Target, a DUF4240 domain-containing protein from Gammaproteobacteria: MKDPWNPINEELREWAFDADALWPTQDFDLAVGELYLSEIILELASDDSCPKQRFFVRCAYLIVGDAVRTDYKTESKDDVEVFLEKAEKTGNTFLLKFVEHSKDLIQKPSKFDYDQWCDGGLANAQFKS

Starting nanobody binder, numbered sequentially along its chain: ELQLVESGGGLVQAGGSLTVSCAASGSILRISYMGWSRQAPGKERELVAEITRHGSTTYADTVKGRFTISRDNAKNTLYLQMNSLKPEDTAMYYCAANTFGSTGGNEYDYWGQGTQVTVSG

Nothing here is measured in a lab: every structure and outcome is a computed prediction.

## Trial 1: Arg30 and Phe100

Problem: The binder receives p.Arg30Asn and p.Phe100Val. In CDR1, its Arg30 forms salt bridges with target Asp27 and Asp29. In CDR3, its Phe100 rests against target Leu30, Leu62, Asp66, Arg69, Tyr114 and Cys118. Does predicted binding go down after these substitutions?

Solution: Yes, sharply, and no reliable complex emerges. Losing the positive charge, the large ring or both may be responsible. The start remains the best design so far.

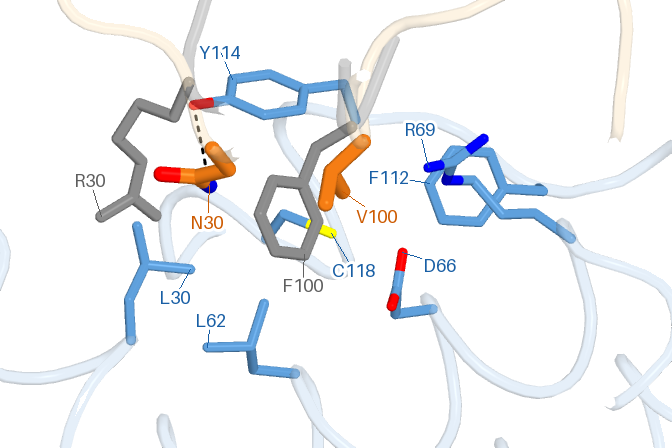
Binder p.Arg30Asn and p.Phe100Val (old side chains gray, new orange) are shown with target Leu30, Leu62 and Tyr114 (blue). Each close-up shows one of several predicted models, with close polar atoms joined by dashes; only those that persist from model to model count as bonds in the text.

## Trial 2: Arg30 and Thr99

Problem: Besides its salt bridges, binder Arg30 hydrogen-bonds to target Tyr114 and the Cys118 backbone. The backbone of CDR3 Thr99 bonds to target Arg69. Would p.Arg30Ile with p.Thr99Gln be worth keeping?

Solution: No, predicted binding declines steeply, and the binder's placement becomes uncertain. Isoleucine cannot make arginine's polar contacts, a plausible cause, though glutamine may contribute.

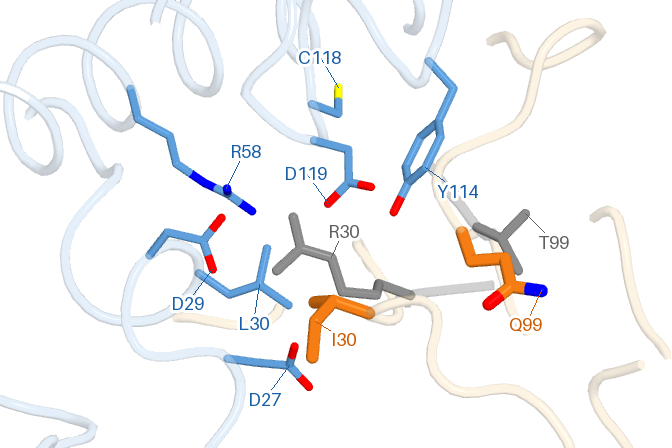
Binder p.Arg30Ile and p.Thr99Gln are overlaid on the earlier pose, with target Asp27, Asp29 and Tyr114.

## Trial 3: Arg53 and Gly104

Problem: In CDR2, binder Arg53 forms salt bridges with target Glu34 and Asp66 and hydrogen-bonds to the target backbone at Leu30 and Gly33. CDR3 Gly104 has no lasting contact. Is predicted binding gained or reduced with p.Arg53Leu and p.Gly104Ser?

Solution: Gained, by a wide margin, and both carry forward. Leu53 leans on target Leu30, while Ser104 finds no steady partner. Binder His54 gains hydrogen bonds to target Gly33 and Glu34, binder Tyr33 reaches target Thr70, and binder Phe100 leaves target Arg69. This resettling may explain the gain, but neither substitution can be credited alone.

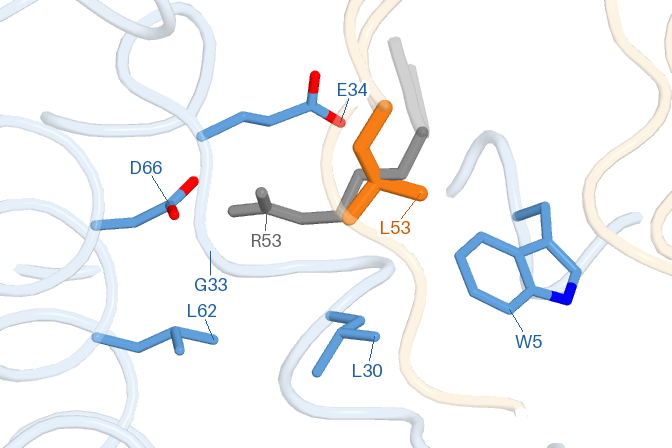
Binder p.Arg53Leu is shown with target Leu30, Glu34 and Asp66.

## Trial 4: Phe100 and Gly101

Problem: Binder Phe100 lies against target Leu30, Leu62, Asp66, Tyr114 and Cys118, and binder Gly101 grazes that tyrosine. How does p.Phe100Leu with p.Gly101Thr compare with the best design so far in predicted affinity?

Solution: It outperforms that design, and both substitutions are kept. Leu100 retains all those contacts except Cys118, and Thr101 settles against target Tyr114. Binder Arg30 is no longer close to the like-charged target Arg58, though binder Ser32 loses a hydrogen bond to target Arg69. Two medium side chains may cover this largely hydrophobic patch better than a ring and a glycine.

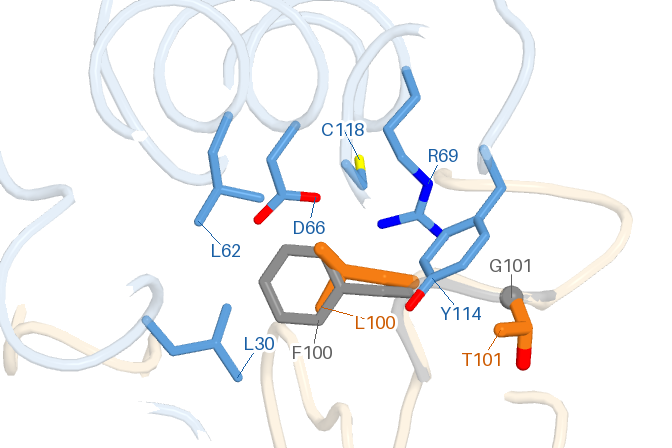
Binder p.Phe100Leu and p.Gly101Thr appear with target Leu30, Leu62 and Tyr114.

## Trial 5: Arg30 and Asn106

Problem: Binder Arg30 pairs with target Asp27 and Asp29, while CDR3 Asn106 only brushes target Arg69, Thr70 and Asp71. Would ordering p.Arg30Ile with p.Asn106Gln give a better binder?

Solution: No, a much worse one is predicted, with no dependable bound arrangement. The lost salt bridges are the likelier cause, although this pair cannot establish that.

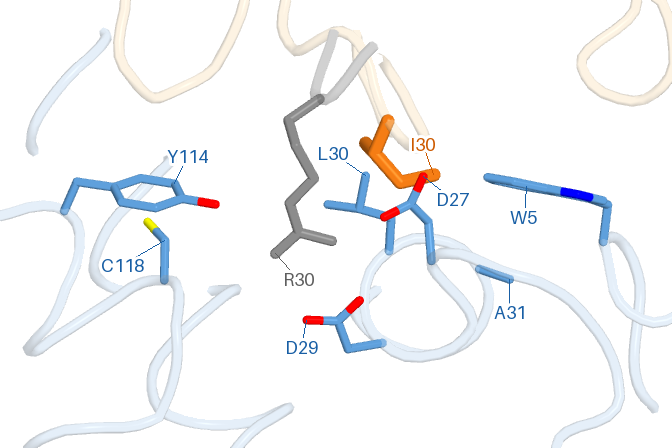
Binder p.Arg30Ile is overlaid on the earlier pose, with target Asp27, Asp29 and Leu30.

## Trial 6: Leu53 and Asn98

Problem: Binder Leu53 now touches target Trp5 and Leu30, and CDR3 Asn98 hydrogen-bonds to target Arg69. Is p.Leu53Val with p.Asn98Gln predicted to bind better than, worse than or the same as the best design so far?

Solution: Worse. Gln98 keeps the hydrogen bond, but Val53 reaches only target Trp5, and binder Tyr33 loses target Thr70. Valine may be too short for this site, though its effect is not isolated.

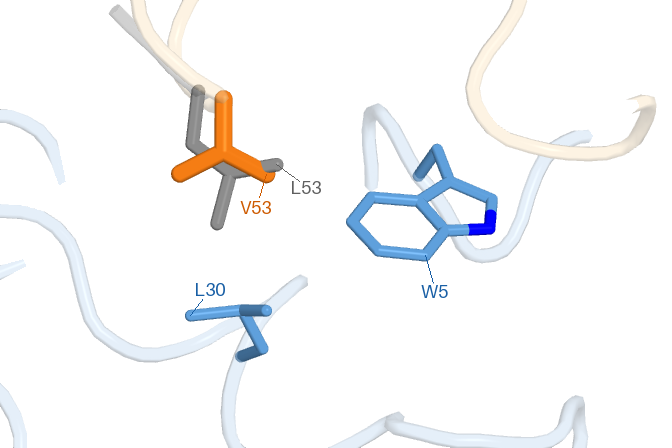
Binder p.Leu53Val is shown with target Trp5 and Leu30.

## Trial 7: Arg30

Problem: Binder Arg30 engages target Asp27, Asp29, Leu30, Tyr114 and Cys118. After p.Arg30Ile alone, does predicted binding go down?

Solution: Yes, greatly, and the binder cannot be placed with confidence. This substitution suffices for the loss, suggesting that the target's acidic loop needs a long, positively charged partner.

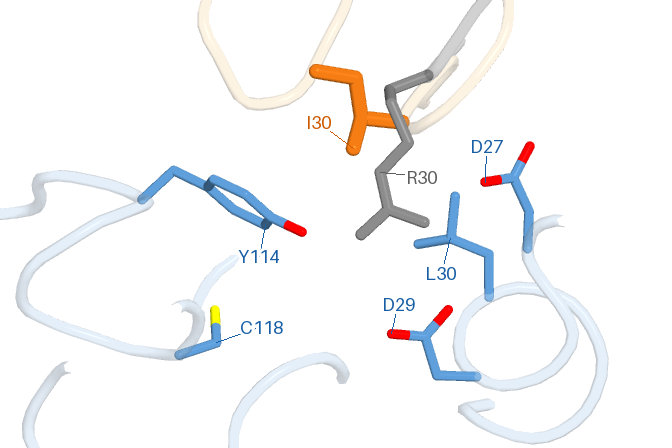
Binder p.Arg30Ile appears with target Asp27, Asp29 and Tyr114.

## Trial 8: Gly105

Problem: In CDR3, binder Gly105 skims target Arg69 and Thr70. If p.Gly105Ala were adopted, would it be worth keeping?

Solution: No, predicted binding declines. Ala105 presses against target Arg69, and binder Ser32 regains its hydrogen bond to that residue, so the contacts do not explain the decline. The loop may need glycine's flexibility.

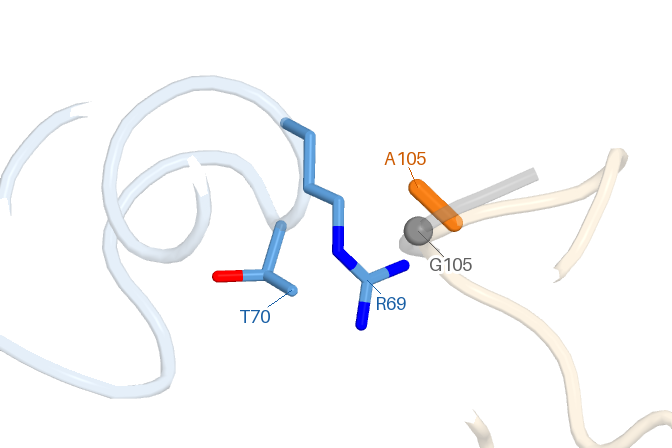
Binder p.Gly105Ala is shown with target Arg69 and Thr70.

## Trial 9: Ser32

Problem: In CDR1, binder Ser32 hydrogen-bonds to Asp66 on a target helix. Is predicted binding gained or reduced with p.Ser32His?

Solution: Reduced severely, leaving no trustworthy complex. Histidine's ring is probably too bulky for a space that suits a small hydroxyl.

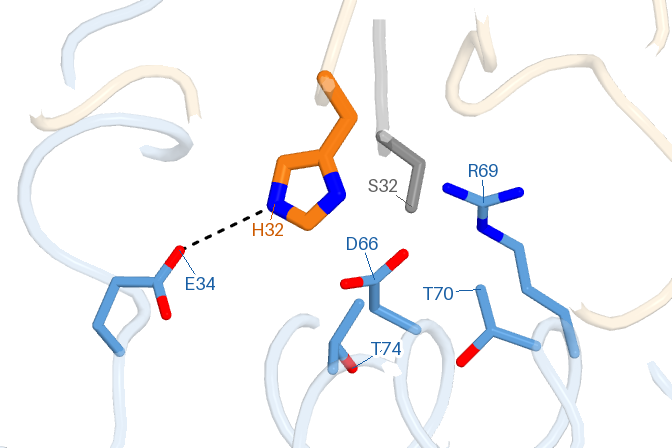
Binder p.Ser32His appears with target Asp66, Arg69 and Thr70.

## Trial 10: Leu53

Problem: Binder Leu53 sits against target Trp5 and Leu30, and p.Leu53Arg restores the starting residue. How does its predicted affinity compare with that of the best design so far?

Solution: It comes out ahead and carries forward. Arg53 still touches target Leu30, bonds to the target backbone there and at Gly33, and forms a salt bridge with target Asp66. Binder Ser27 and Leu29 also gain contacts with target Gln26. The added polar bonds probably help. Trial 3's gain may therefore owe more to Ser104, or the preference at position 53 may depend on the CDR3 substitutions made since.

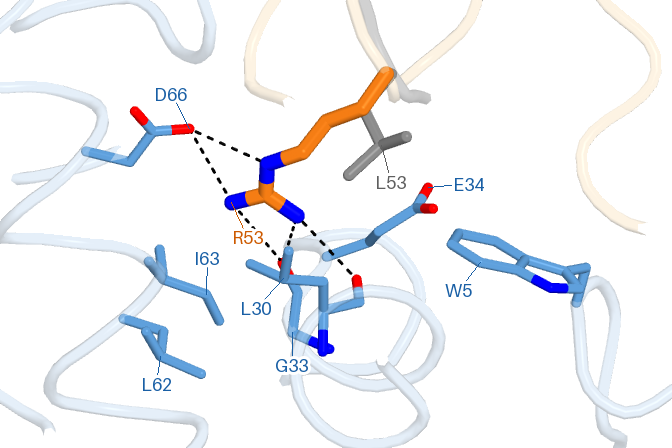
Binder p.Leu53Arg is shown with target Leu30, Gly33 and Asp66.

## Trial 11: Tyr33

Problem: In CDR1, binder Tyr33 lies against target Thr70 and Lys73. Would ordering p.Tyr33Glu give a better binder?

Solution: No, a far worse one is expected, with its position on the target unresolved. Although glutamate could in principle pair with lysine, this spot seems to favor a broad aromatic surface.

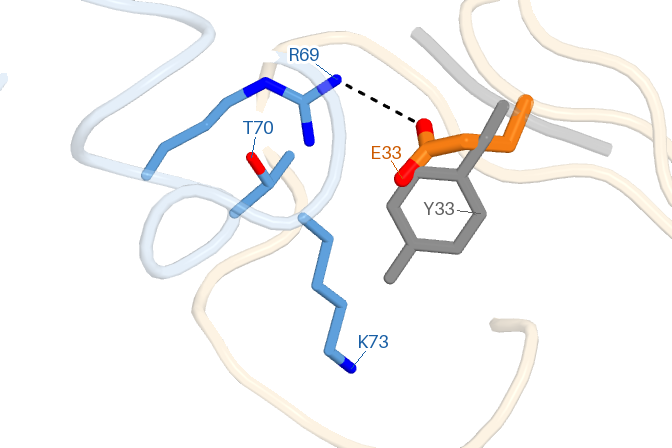
Binder p.Tyr33Glu appears with target Thr70 and Lys73.

## Trial 12: Tyr33 and Arg53

Problem: Binder Tyr33 contacts target Thr70 and Lys73, while binder Arg53 bonds to target Leu30, Gly33 and Asp66. With p.Tyr33Phe and p.Arg53His, is predicted binding better, worse or the same?

Solution: Worse. Phe33 preserves both ring contacts, whereas His53 touches target Leu30 without arginine's hydrogen bonds or salt bridge. That points to position 53, though the missing tyrosine hydroxyl may also matter.

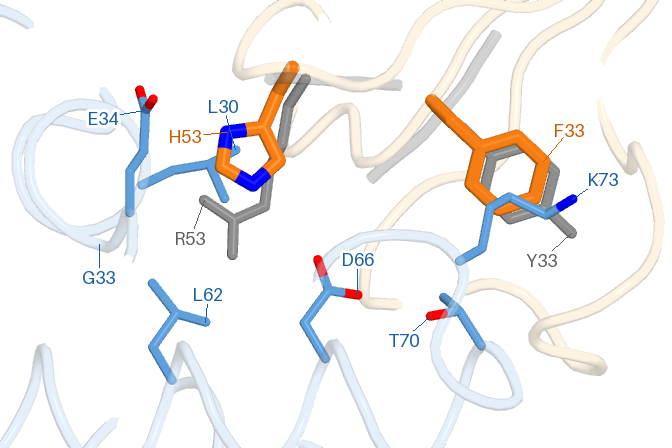
Binder p.Tyr33Phe and p.Arg53His are shown with target Leu30, Asp66, Thr70 and Lys73.

## Trial 13: Leu29 and Ser32

Problem: In CDR1, binder Leu29 rests on target Gln26, and binder Ser32 bonds to target Asp66. After p.Leu29Gln and p.Ser32Glu, does predicted binding go down?

Solution: Yes, drastically, and no convincing complex forms. Glu32 would put extra bulk and a negative charge beside target Asp66, a likely penalty, but Gln29 may share the blame.

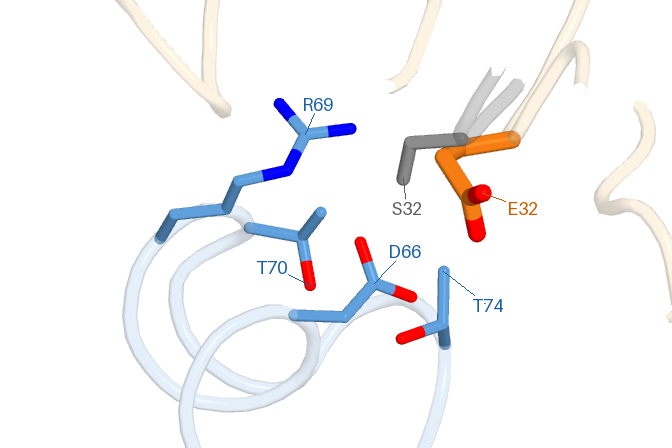
Binder p.Ser32Glu appears with target Asp66, Arg69 and Thr70.

## Trial 14: Tyr33 and Gly105

Problem: Binder Tyr33 leans on target Thr70 and Lys73, and binder Gly105 lightly meets target Arg69 and Thr70. Would p.Tyr33Asp with p.Gly105Arg be worth adopting?

Solution: No, predicted binding falls a long way, and the binding geometry is uncertain. Asp33 lacks the ring, while Arg105 could crowd or repel target Arg69. Either might account for the loss.

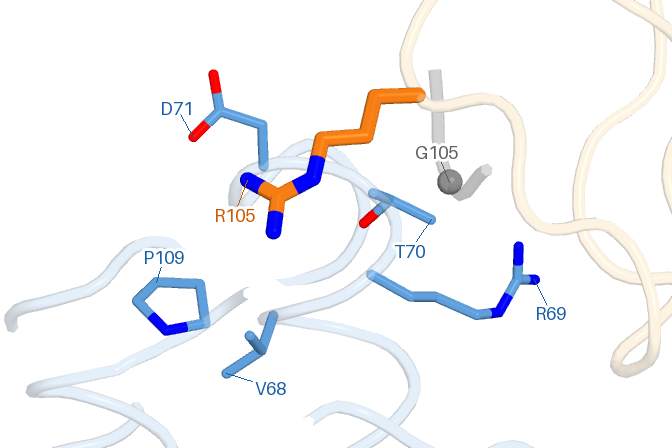
Binder p.Gly105Arg is shown with target Arg69, Thr70 and Asp71.

## Trial 15: Ile28 and Gly105

Problem: In CDR1, binder Ile28 just reaches target Gln26, while binder Gly105 grazes target Arg69 and Thr70. Is predicted binding gained or reduced with p.Ile28Leu and p.Gly105Ala?

Solution: Greatly reduced. Leu28 has no stable contact, and Ala105 meets target Thr70. Binder Leu29 shifts from target Gln26 to Trp5, Asp27 and Leu30, and CDR1 loses backbone hydrogen bonds to target Gln26 and Asp27. This rearrangement may add to the cost of alanine seen in trial 8.

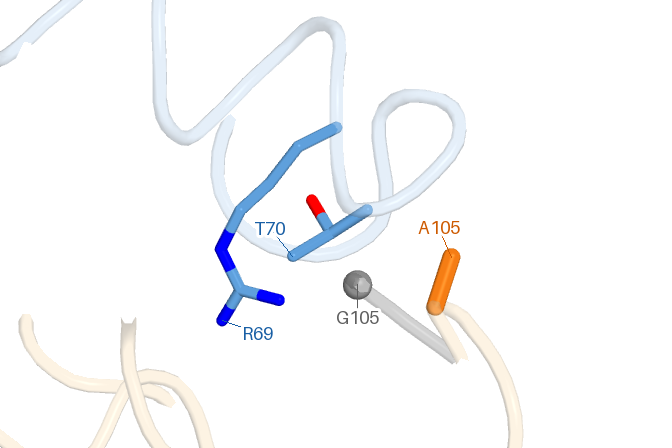
Binder p.Gly105Ala appears with target Arg69 and Thr70.

## What does this target want?

The overall best design comes from trial 10. It differs from the start by p.Phe100Leu, p.Gly101Thr and p.Gly104Ser, and is predicted to bind far better.

Its sequence: ELQLVESGGGLVQAGGSLTVSCAASGSILRISYMGWSRQAPGKERELVAEITRHGSTTYADTVKGRFTISRDNAKNTLYLQMNSLKPEDTAMYYCAANTLTSTSGNEYDYWGQGTQVTVSG

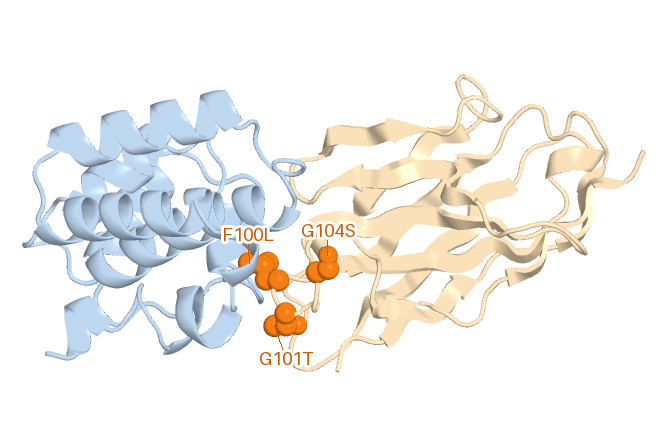
The final complex shows the target in pale blue and the binder in pale orange, with side chains that differ from the start as orange spheres.

The predictions favor arginine at binder position 30, facing target Asp27 and Asp29, and, in the final setting, at 53, facing target Asp66 and nearby backbone. They also favor a small hydrogen-bonding residue at binder 32 and an aromatic ring at 33, against target Thr70 and Lys73. Binder Glu50 and His54 add polar contacts with target Lys73 and Glu34, respectively.

In CDR3, Leu100 and Thr101 are favored as a pair around target Tyr114, while binder Asn98 and Thr99 hold target Arg69. Binder Ser104 is retained without having been tested alone, and glycine fares best at 105.

The predictions argue against removing the charge at binder position 30, adding bulk at 32, placing an acid at 32 or 33, or enlarging 105.